Side-chain changes in a nanobody against ribonuclease VapC

Target, a bacterial VapC ribonuclease: MIAEAFLDTNILLYACSAAPDDAEKKARATDLILTTRFALSSQVLQEFIANALRKPALGISESGIDATLELATHAPVKPVDLELIIRAVALRRRFQISHWDATIVAAAQALGCETLYSEDLSHGQDFEGLRVINPFL

Starting nanobody (VHH): EVQLVESGGGLVQPGGSLRLSCAASGGTLSSLPGGWFRQAPGKEREFVAAIDEGLGLYAYADSVKGRFTISADNSKNTAYLQMNSLKPEDTAVYYCAKNFPSRQPDWGQGTLVTVSS

Structure prediction before any mutation:
Amino acid sequence: MIAEAFLDTNILLYACSAAPDDAEKKARATDLILTTRFALSSQVLQEFIANALRKPALGISESGIDATLELATHAPVKPVDLELIIRAVALRRRFQISHWDATIVAAAQALGCETLYSEDLSHGQDFEGLRVINPFL
Amino acid sequence: EVQLVESGGGLVQPGGSLRLSCAASGGTLSSLPGGWFRQAPGKEREFVAAIDEGLGLYAYADSVKGRFTISADNSKNTAYLQMNSLKPEDTAVYYCAKNFPSRQPDWGQGTLVTVSS
């Protein structure tokens, strides 16, 4: 199974959001999810669930969480283990990004992804063959 | 292993309509993203439409937006592609797929749609 792209948490949040201000980003995130061979990590899924529960204005129900987890069963999902955390620490130091962002990058690299779709990392930044694309620009 | 059977193709005049069906067995349609693709002679297979009914997500190729509608009936374990206002450019073999996007699609057999005067 080859995943071409890794999706950061905001992609899943926008796809599931019922907030009216998110409509344009929802459309783009939906397109990515339905047309891209994507991968995720356990961190992305944990962040998605935490935000869905913490932010009622998004309108993401328990059934929406269940449906997102069902979708994830069809994608590569990289667990965050000690080896990945050690790699993330090195990436954080080298690229001077947050540790949580470094863990996302490490997971995408470990899965051999060519693209990381992320709103929060710098559009166009290259992490040793992994290119960041902000799909909302 | 999910098995897919397309049906509903045929010859139709420009401006006409057809409804394609994709019946699934060996798995449930509702728990998997599904989609329709098409391949015209001499061209690459191209995306037409996709659905994740559990999340209520729908996507369409620009060339079919407003004319084609994808849907699913989970009680019949079947997906549909309603094709309206058909054009000669829509002539192709239409394929349905499951397990998209996370795995190699579980391709159906294909059904030929010919739009011709």

The site spans helical target residues Ala15, Cys16, Thr30 to Thr35 and Gly64 to His74, plus loop residues Ile2, Arg37 and Phe38. Initially, the nanobody's CDR1 meets target Leu71 and His74, CDR2 covers Leu34 and its surroundings, and CDR3 reaches Arg37 and Phe38. Numbering is sequential along each chain, and all changes are in the nanobody. Every structure and outcome here is computed, not measured.

Trial 1. The combination p.Tyr58Thr/p.Phe100Ser/p.Pro101Asn is predicted to be severely damaging. CDR2 Tyr58 originally grazes target Thr30 and Leu34, while in CDR3 Phe100 grazes Arg37 and Pro101 rests against Arg37 and Phe38. The variant has no reliable placement. Swapping three rings for small polar groups may remove too much support, but no single change can be blamed.

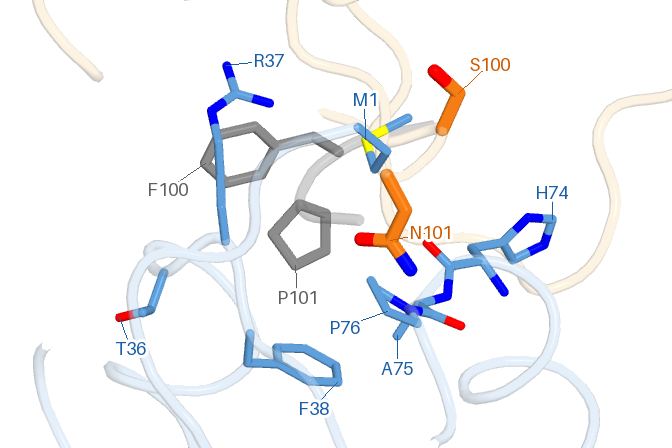
Changes p.Phe100Ser/p.Pro101Asn overlaid on the earlier pose near target Arg37 and Phe38, with old side chains gray, new ones orange and target residues blue. In every panel, a dashed line is a polar contact in that particular model; the discussion ignores those that don't recur across predictions.

Trial 2. With p.Asp52Phe in CDR2, the design comes out ahead in the prediction. Aspartate only brushes target Leu34 and Leu71, whereas phenylalanine packs against Ala67 and Leu71. Nanobody Leu55 also gains target Cys16 and Gly64, though Ser31 loses its backbone hydrogen bond to His74. A nonpolar ring probably suits this greasy patch better than a charge. Phe52 enters the running best.

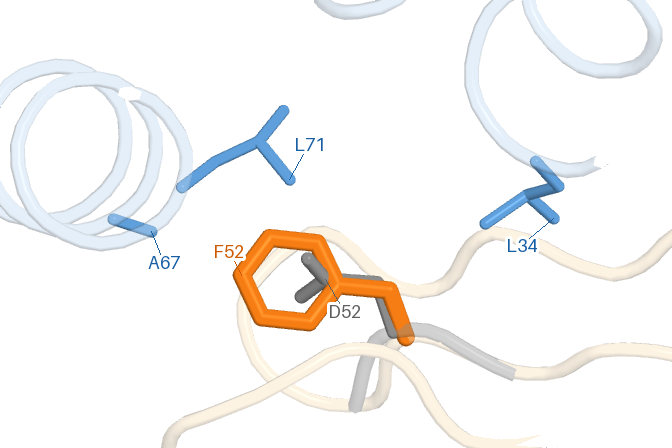
Change p.Asp52Phe beside target Leu34, Ala67 and Leu71.

Trial 3. Next, p.Ser31Asn/p.Pro33Val/p.Ala59Leu scores far below the running best. In CDR1, Ser31 skims target Glu70 and Pro33 contacts Leu71, while CDR2 Ala59 sits against Leu34. No dependable complex emerges afterwards. Crowding at 59 or loss of proline's rigidity could contribute, but the changes are not separated.

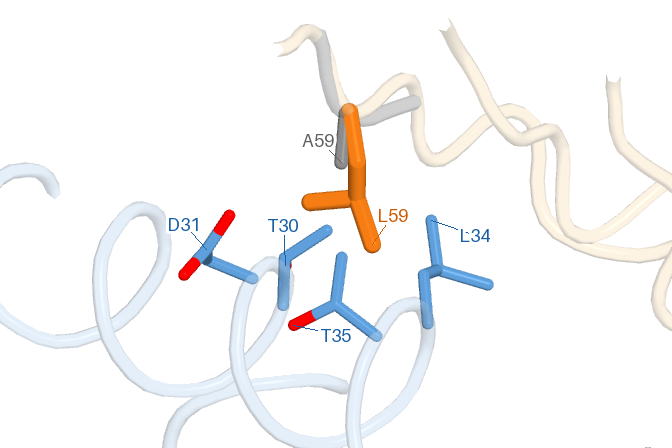
Change p.Ala59Leu overlaid on the earlier pose near target Leu34 and Thr35.

Trial 4. The set p.Ser31Gly/p.Pro101Phe/p.Arg103Lys is expected to reduce affinity. Gly31 lightly touches target Glu70 and His74. Phe101 trades proline's contact with Thr36 for Arg37, Leu71 and His74, but CDR3 Lys103 merely brushes Arg37, where arginine lay against Met1. Nanobody Phe52 also loses target Ala67. The ring's new contacts do not make the set a gain, and it is dropped.

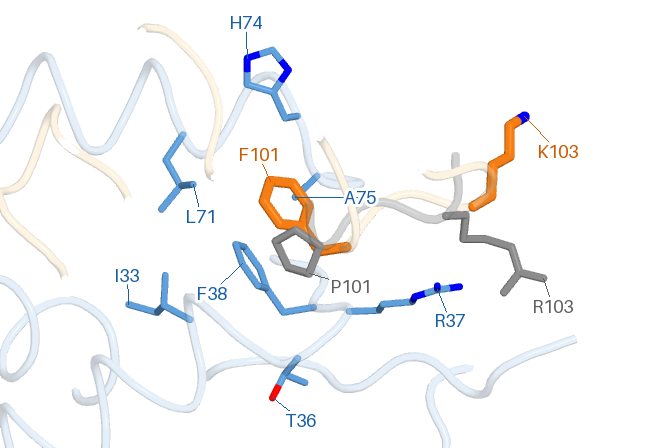
Changes p.Pro101Phe/p.Arg103Lys with target Arg37, Leu71 and His74.

Trial 5. Together, p.Ser31Leu/p.Phe100Lys/p.Ser102Gly are predicted to be advantageous. Leu31 has no consistent target contact, and Lys100 only grazes Arg37, where phenylalanine packed on Thr35. CDR3 Gly102 skims Ile2, Ala3 and Arg37 in place of Met1 and His74. The pose shifts: Phe52 exchanges target Ala67 for Glu70, Arg103 gains a backbone hydrogen bond to Arg37, and Pro33 and Pro101 lose Leu71 and Thr36 respectively. The benefit may come from this repositioning, with no one change isolated. All three are carried forward.

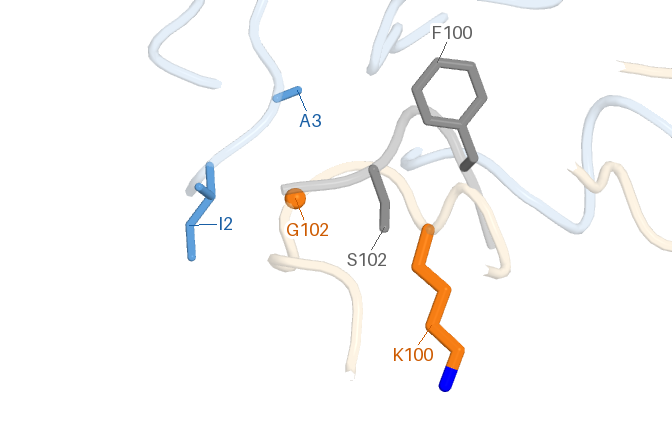
Changes p.Phe100Lys/p.Ser102Gly near target Ile2 and Ala3, with the old binder overlaid on the new pose.

Trial 6. On its own, p.Gly102Ile comes out behind in the prediction. Isoleucine keeps glycine's faint contacts with target Ile2 and Arg37 but loses Ala3. Its bulk adds no firm packing, and its branching may restrict the CDR3 backbone. Gly102 stays.

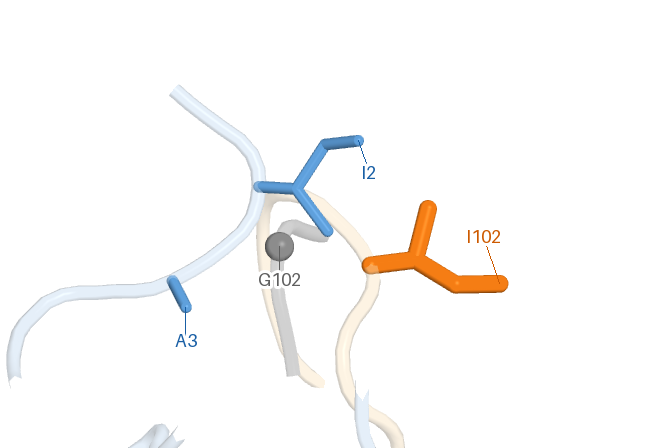
Change p.Gly102Ile beside target Ile2 and Ala3.

Trial 7. Substituting p.Phe52Val is expected to reduce affinity sharply. The ring lies against target Glu70 and Leu71, and with valine the model cannot place the nanobody confidently. Since aspartate also does worse than phenylalanine, reach and a broad face probably matter here as well as hydrophobicity.

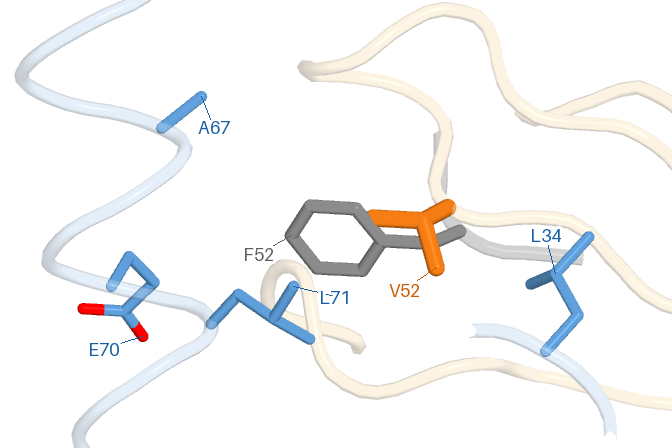
Change p.Phe52Val with target Leu34, Ala67, Glu70 and Leu71.

Trial 8. In CDR1, p.Leu32Phe is expected to enhance affinity. Leucine packs only on target His74, while phenylalanine also reaches Ile33, Leu34, Phe38 and Leu71. Nanobody Lys100 gains a backbone hydrogen bond to Arg37 too. The larger ring seems to fill a hydrophobic hollow between the helices. Phe32 joins the running best.

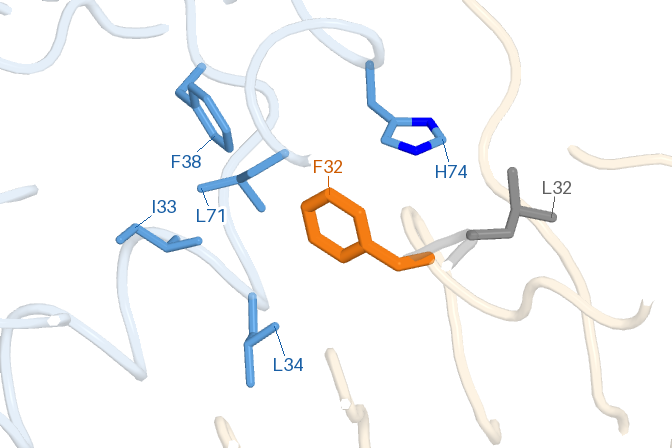
Change p.Leu32Phe among target Ile33, Leu34, Phe38, Leu71 and His74.

Trial 9. The CDR3 change p.Asn99Val scores far below the running best. Asparagine makes only a glancing contact with target Arg37, yet the variant lacks a credible pose. So small a contact does not explain the loss; the polar amide may help shape the loop.

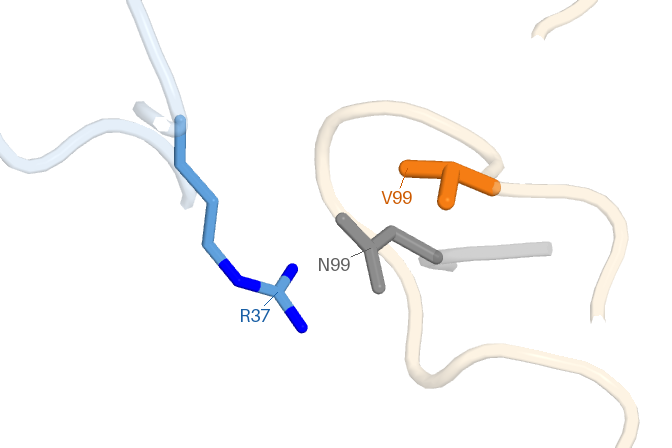
Change p.Asn99Val overlaid on the earlier pose near target Arg37.

Trial 10. Introducing p.Pro33Leu is predicted to be strongly damaging. Leucine retains proline's contact with target His74 and adds Leu71, but neighbouring nanobody Phe32 loses Ile33 and Leu34. Proline probably holds CDR1 in a shape that seats that ring, which would matter more than an added contact.

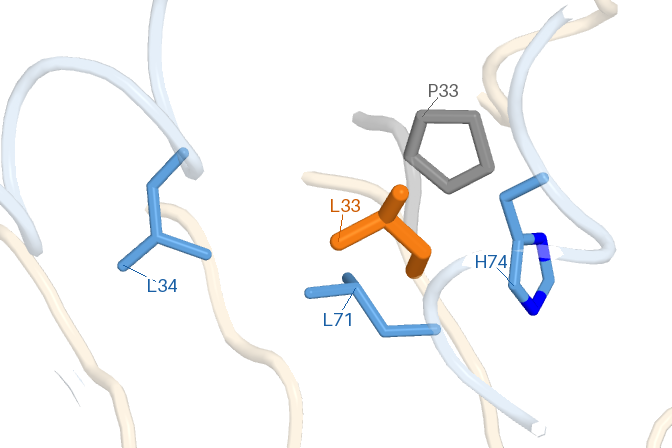
Change p.Pro33Leu with target Leu34, Leu71 and His74.

Trial 11. The trio p.Gly54Ala/p.Pro101Asn/p.Arg103Glu is predicted to be tolerated, scoring about level with the running best. CDR2 Ala54 brushes target Glu70 as well as Ala67. Asn101 only skims Met1 and Ile2, where proline packed on Ile2, and Lys100 loses its hydrogen bond. Glu103 preserves the backbone bond to Arg37 despite the charge reversal, suggesting that this bond depends little on the side chain. None is kept.

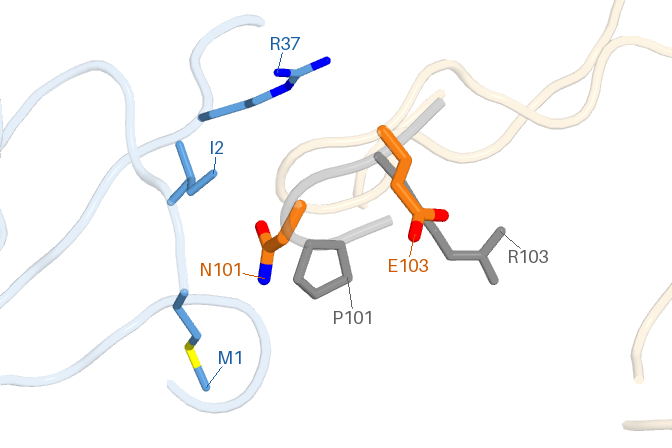
Changes p.Pro101Asn/p.Arg103Glu near target Met1, Ile2 and Arg37.

Trial 12. With p.Leu55Tyr/p.Leu57Phe/p.Gly102Tyr, the design falls far behind in the prediction. In CDR2, Leu55 fits against target Cys16, Gly64 and Ala67, and Leu57 against Thr30 and Leu34, while Gly102 skims Ile2 and Arg37. The variant has no trustworthy docking position. The rings may be too bulky, though their individual effects are unknown.

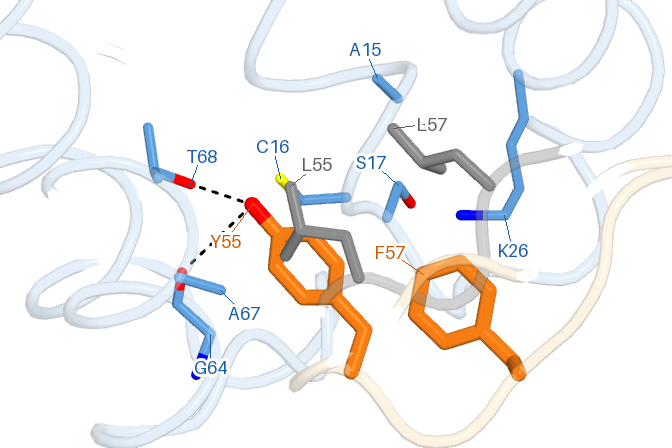
Changes p.Leu55Tyr/p.Leu57Phe near target Ala15, Cys16, Gly64 and Ala67.

Trial 13. Alone, p.Gly54Ala makes little difference in the prediction. Like glycine, alanine grazes target Ala67, and it adds a light touch on Glu70. There seems to be room for a methyl group but little for it to bury. Gly54 remains.

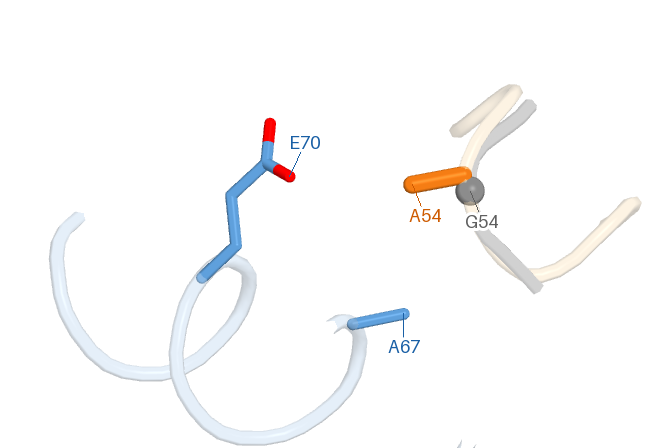
Change p.Gly54Ala beside target Ala67 and Glu70.

Trial 14. For p.Ala59Val, a large drop in affinity is expected. Alanine nestles against target Leu34, and valine leaves no convincing pose. The space may fit only a small side chain, consistent with the Leu59 variant in trial 3.

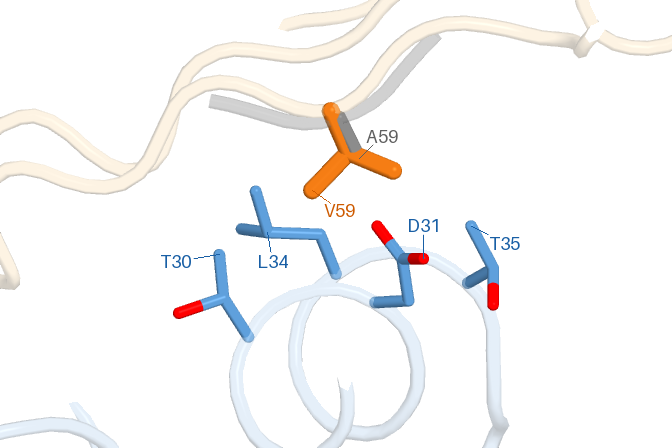
Change p.Ala59Val overlaid on the earlier pose near target Thr30, Asp31, Leu34 and Thr35.

Trial 15. The change p.Asn99Met comes out far behind in the prediction. Asparagine's light touch on target Arg37 disappears, methionine finds no stable partner, and the pose moves. Both branched and flexible nonpolar replacements thus fare badly, which fits a structural role for asparagine without proving it.

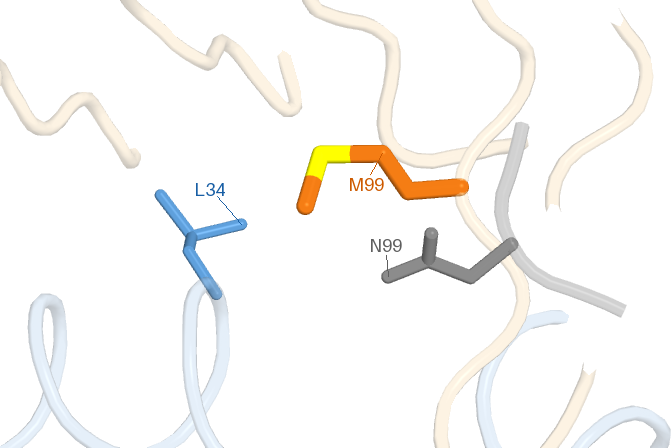
Change p.Asn99Met near target Leu34, with the old binder overlaid on the new pose.

Trial 16. Introducing p.Leu57Arg is predicted to be heavily damaging. Leucine covers target Thr30 and Leu34, whereas the arginine variant cannot be positioned with confidence. A long, charged side chain is probably a poor match for this snug, largely nonpolar spot.

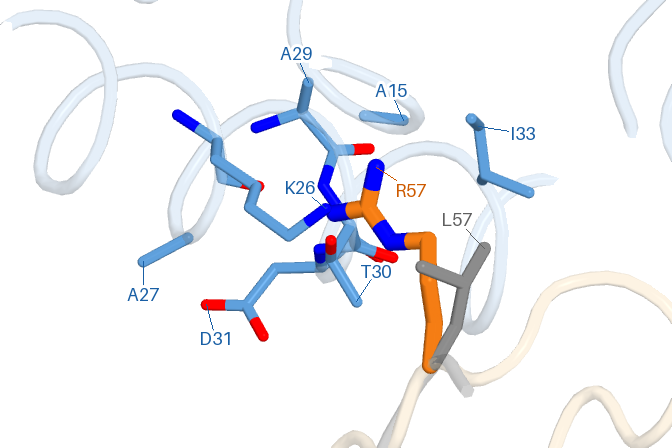
Change p.Leu57Arg overlaid on the earlier pose near target Ala15, Lys26, Thr30 and Asp31.

The overall best is the design from trial 8, carrying p.Ser31Leu/p.Leu32Phe/p.Asp52Phe/p.Phe100Lys/p.Ser102Gly. It scores far above the start, with a confidently predicted interface.

Final nanobody: EVQLVESGGGLVQPGGSLRLSCAASGGTLSLFPGGWFRQAPGKEREFVAAIFEGLGLYAYADSVKGRFTISADNSKNTAYLQMNSLKPEDTAVYYCAKNKPGRQPDWGQGTLVTVSS

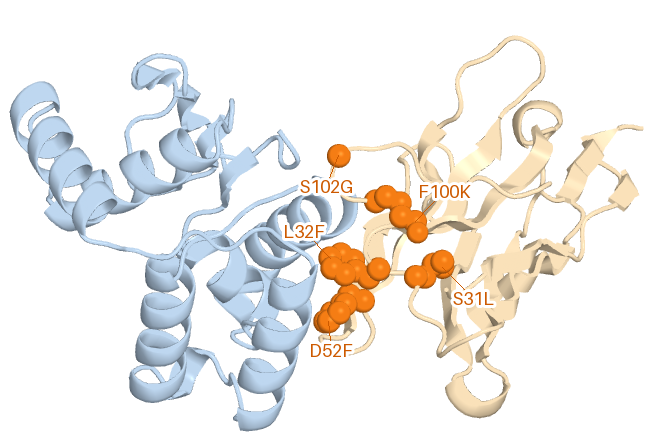
The whole final complex, with the target pale blue, the nanobody pale orange and side chains that differ from the start as orange spheres.

The predictions favor well-fitted hydrophobic coverage of the target surface around Leu34 and Leu71. Nanobody positions 32 and 52 do best with phenylalanine, one reaching target Ile33, Leu34, Phe38, Leu71 and His74, the other Glu70 and Leu71. Around them, the favored design keeps proline at 33, leucines at 55 and 57, and a small alanine at 59, with Ala50 on target Leu34 and framework Phe47 on Thr35. In CDR3, it has asparagine at 99, glycine at 102, and backbone hydrogen bonds from 100 and 103 to target Arg37. Positions 54, 101 and 103 allow some variation.

The predictions argue against shrinking 52, enlarging 59, putting arginine at 57, or placing larger or nonpolar aliphatic substitutes at 33, 99 and 102, even when they add a contact.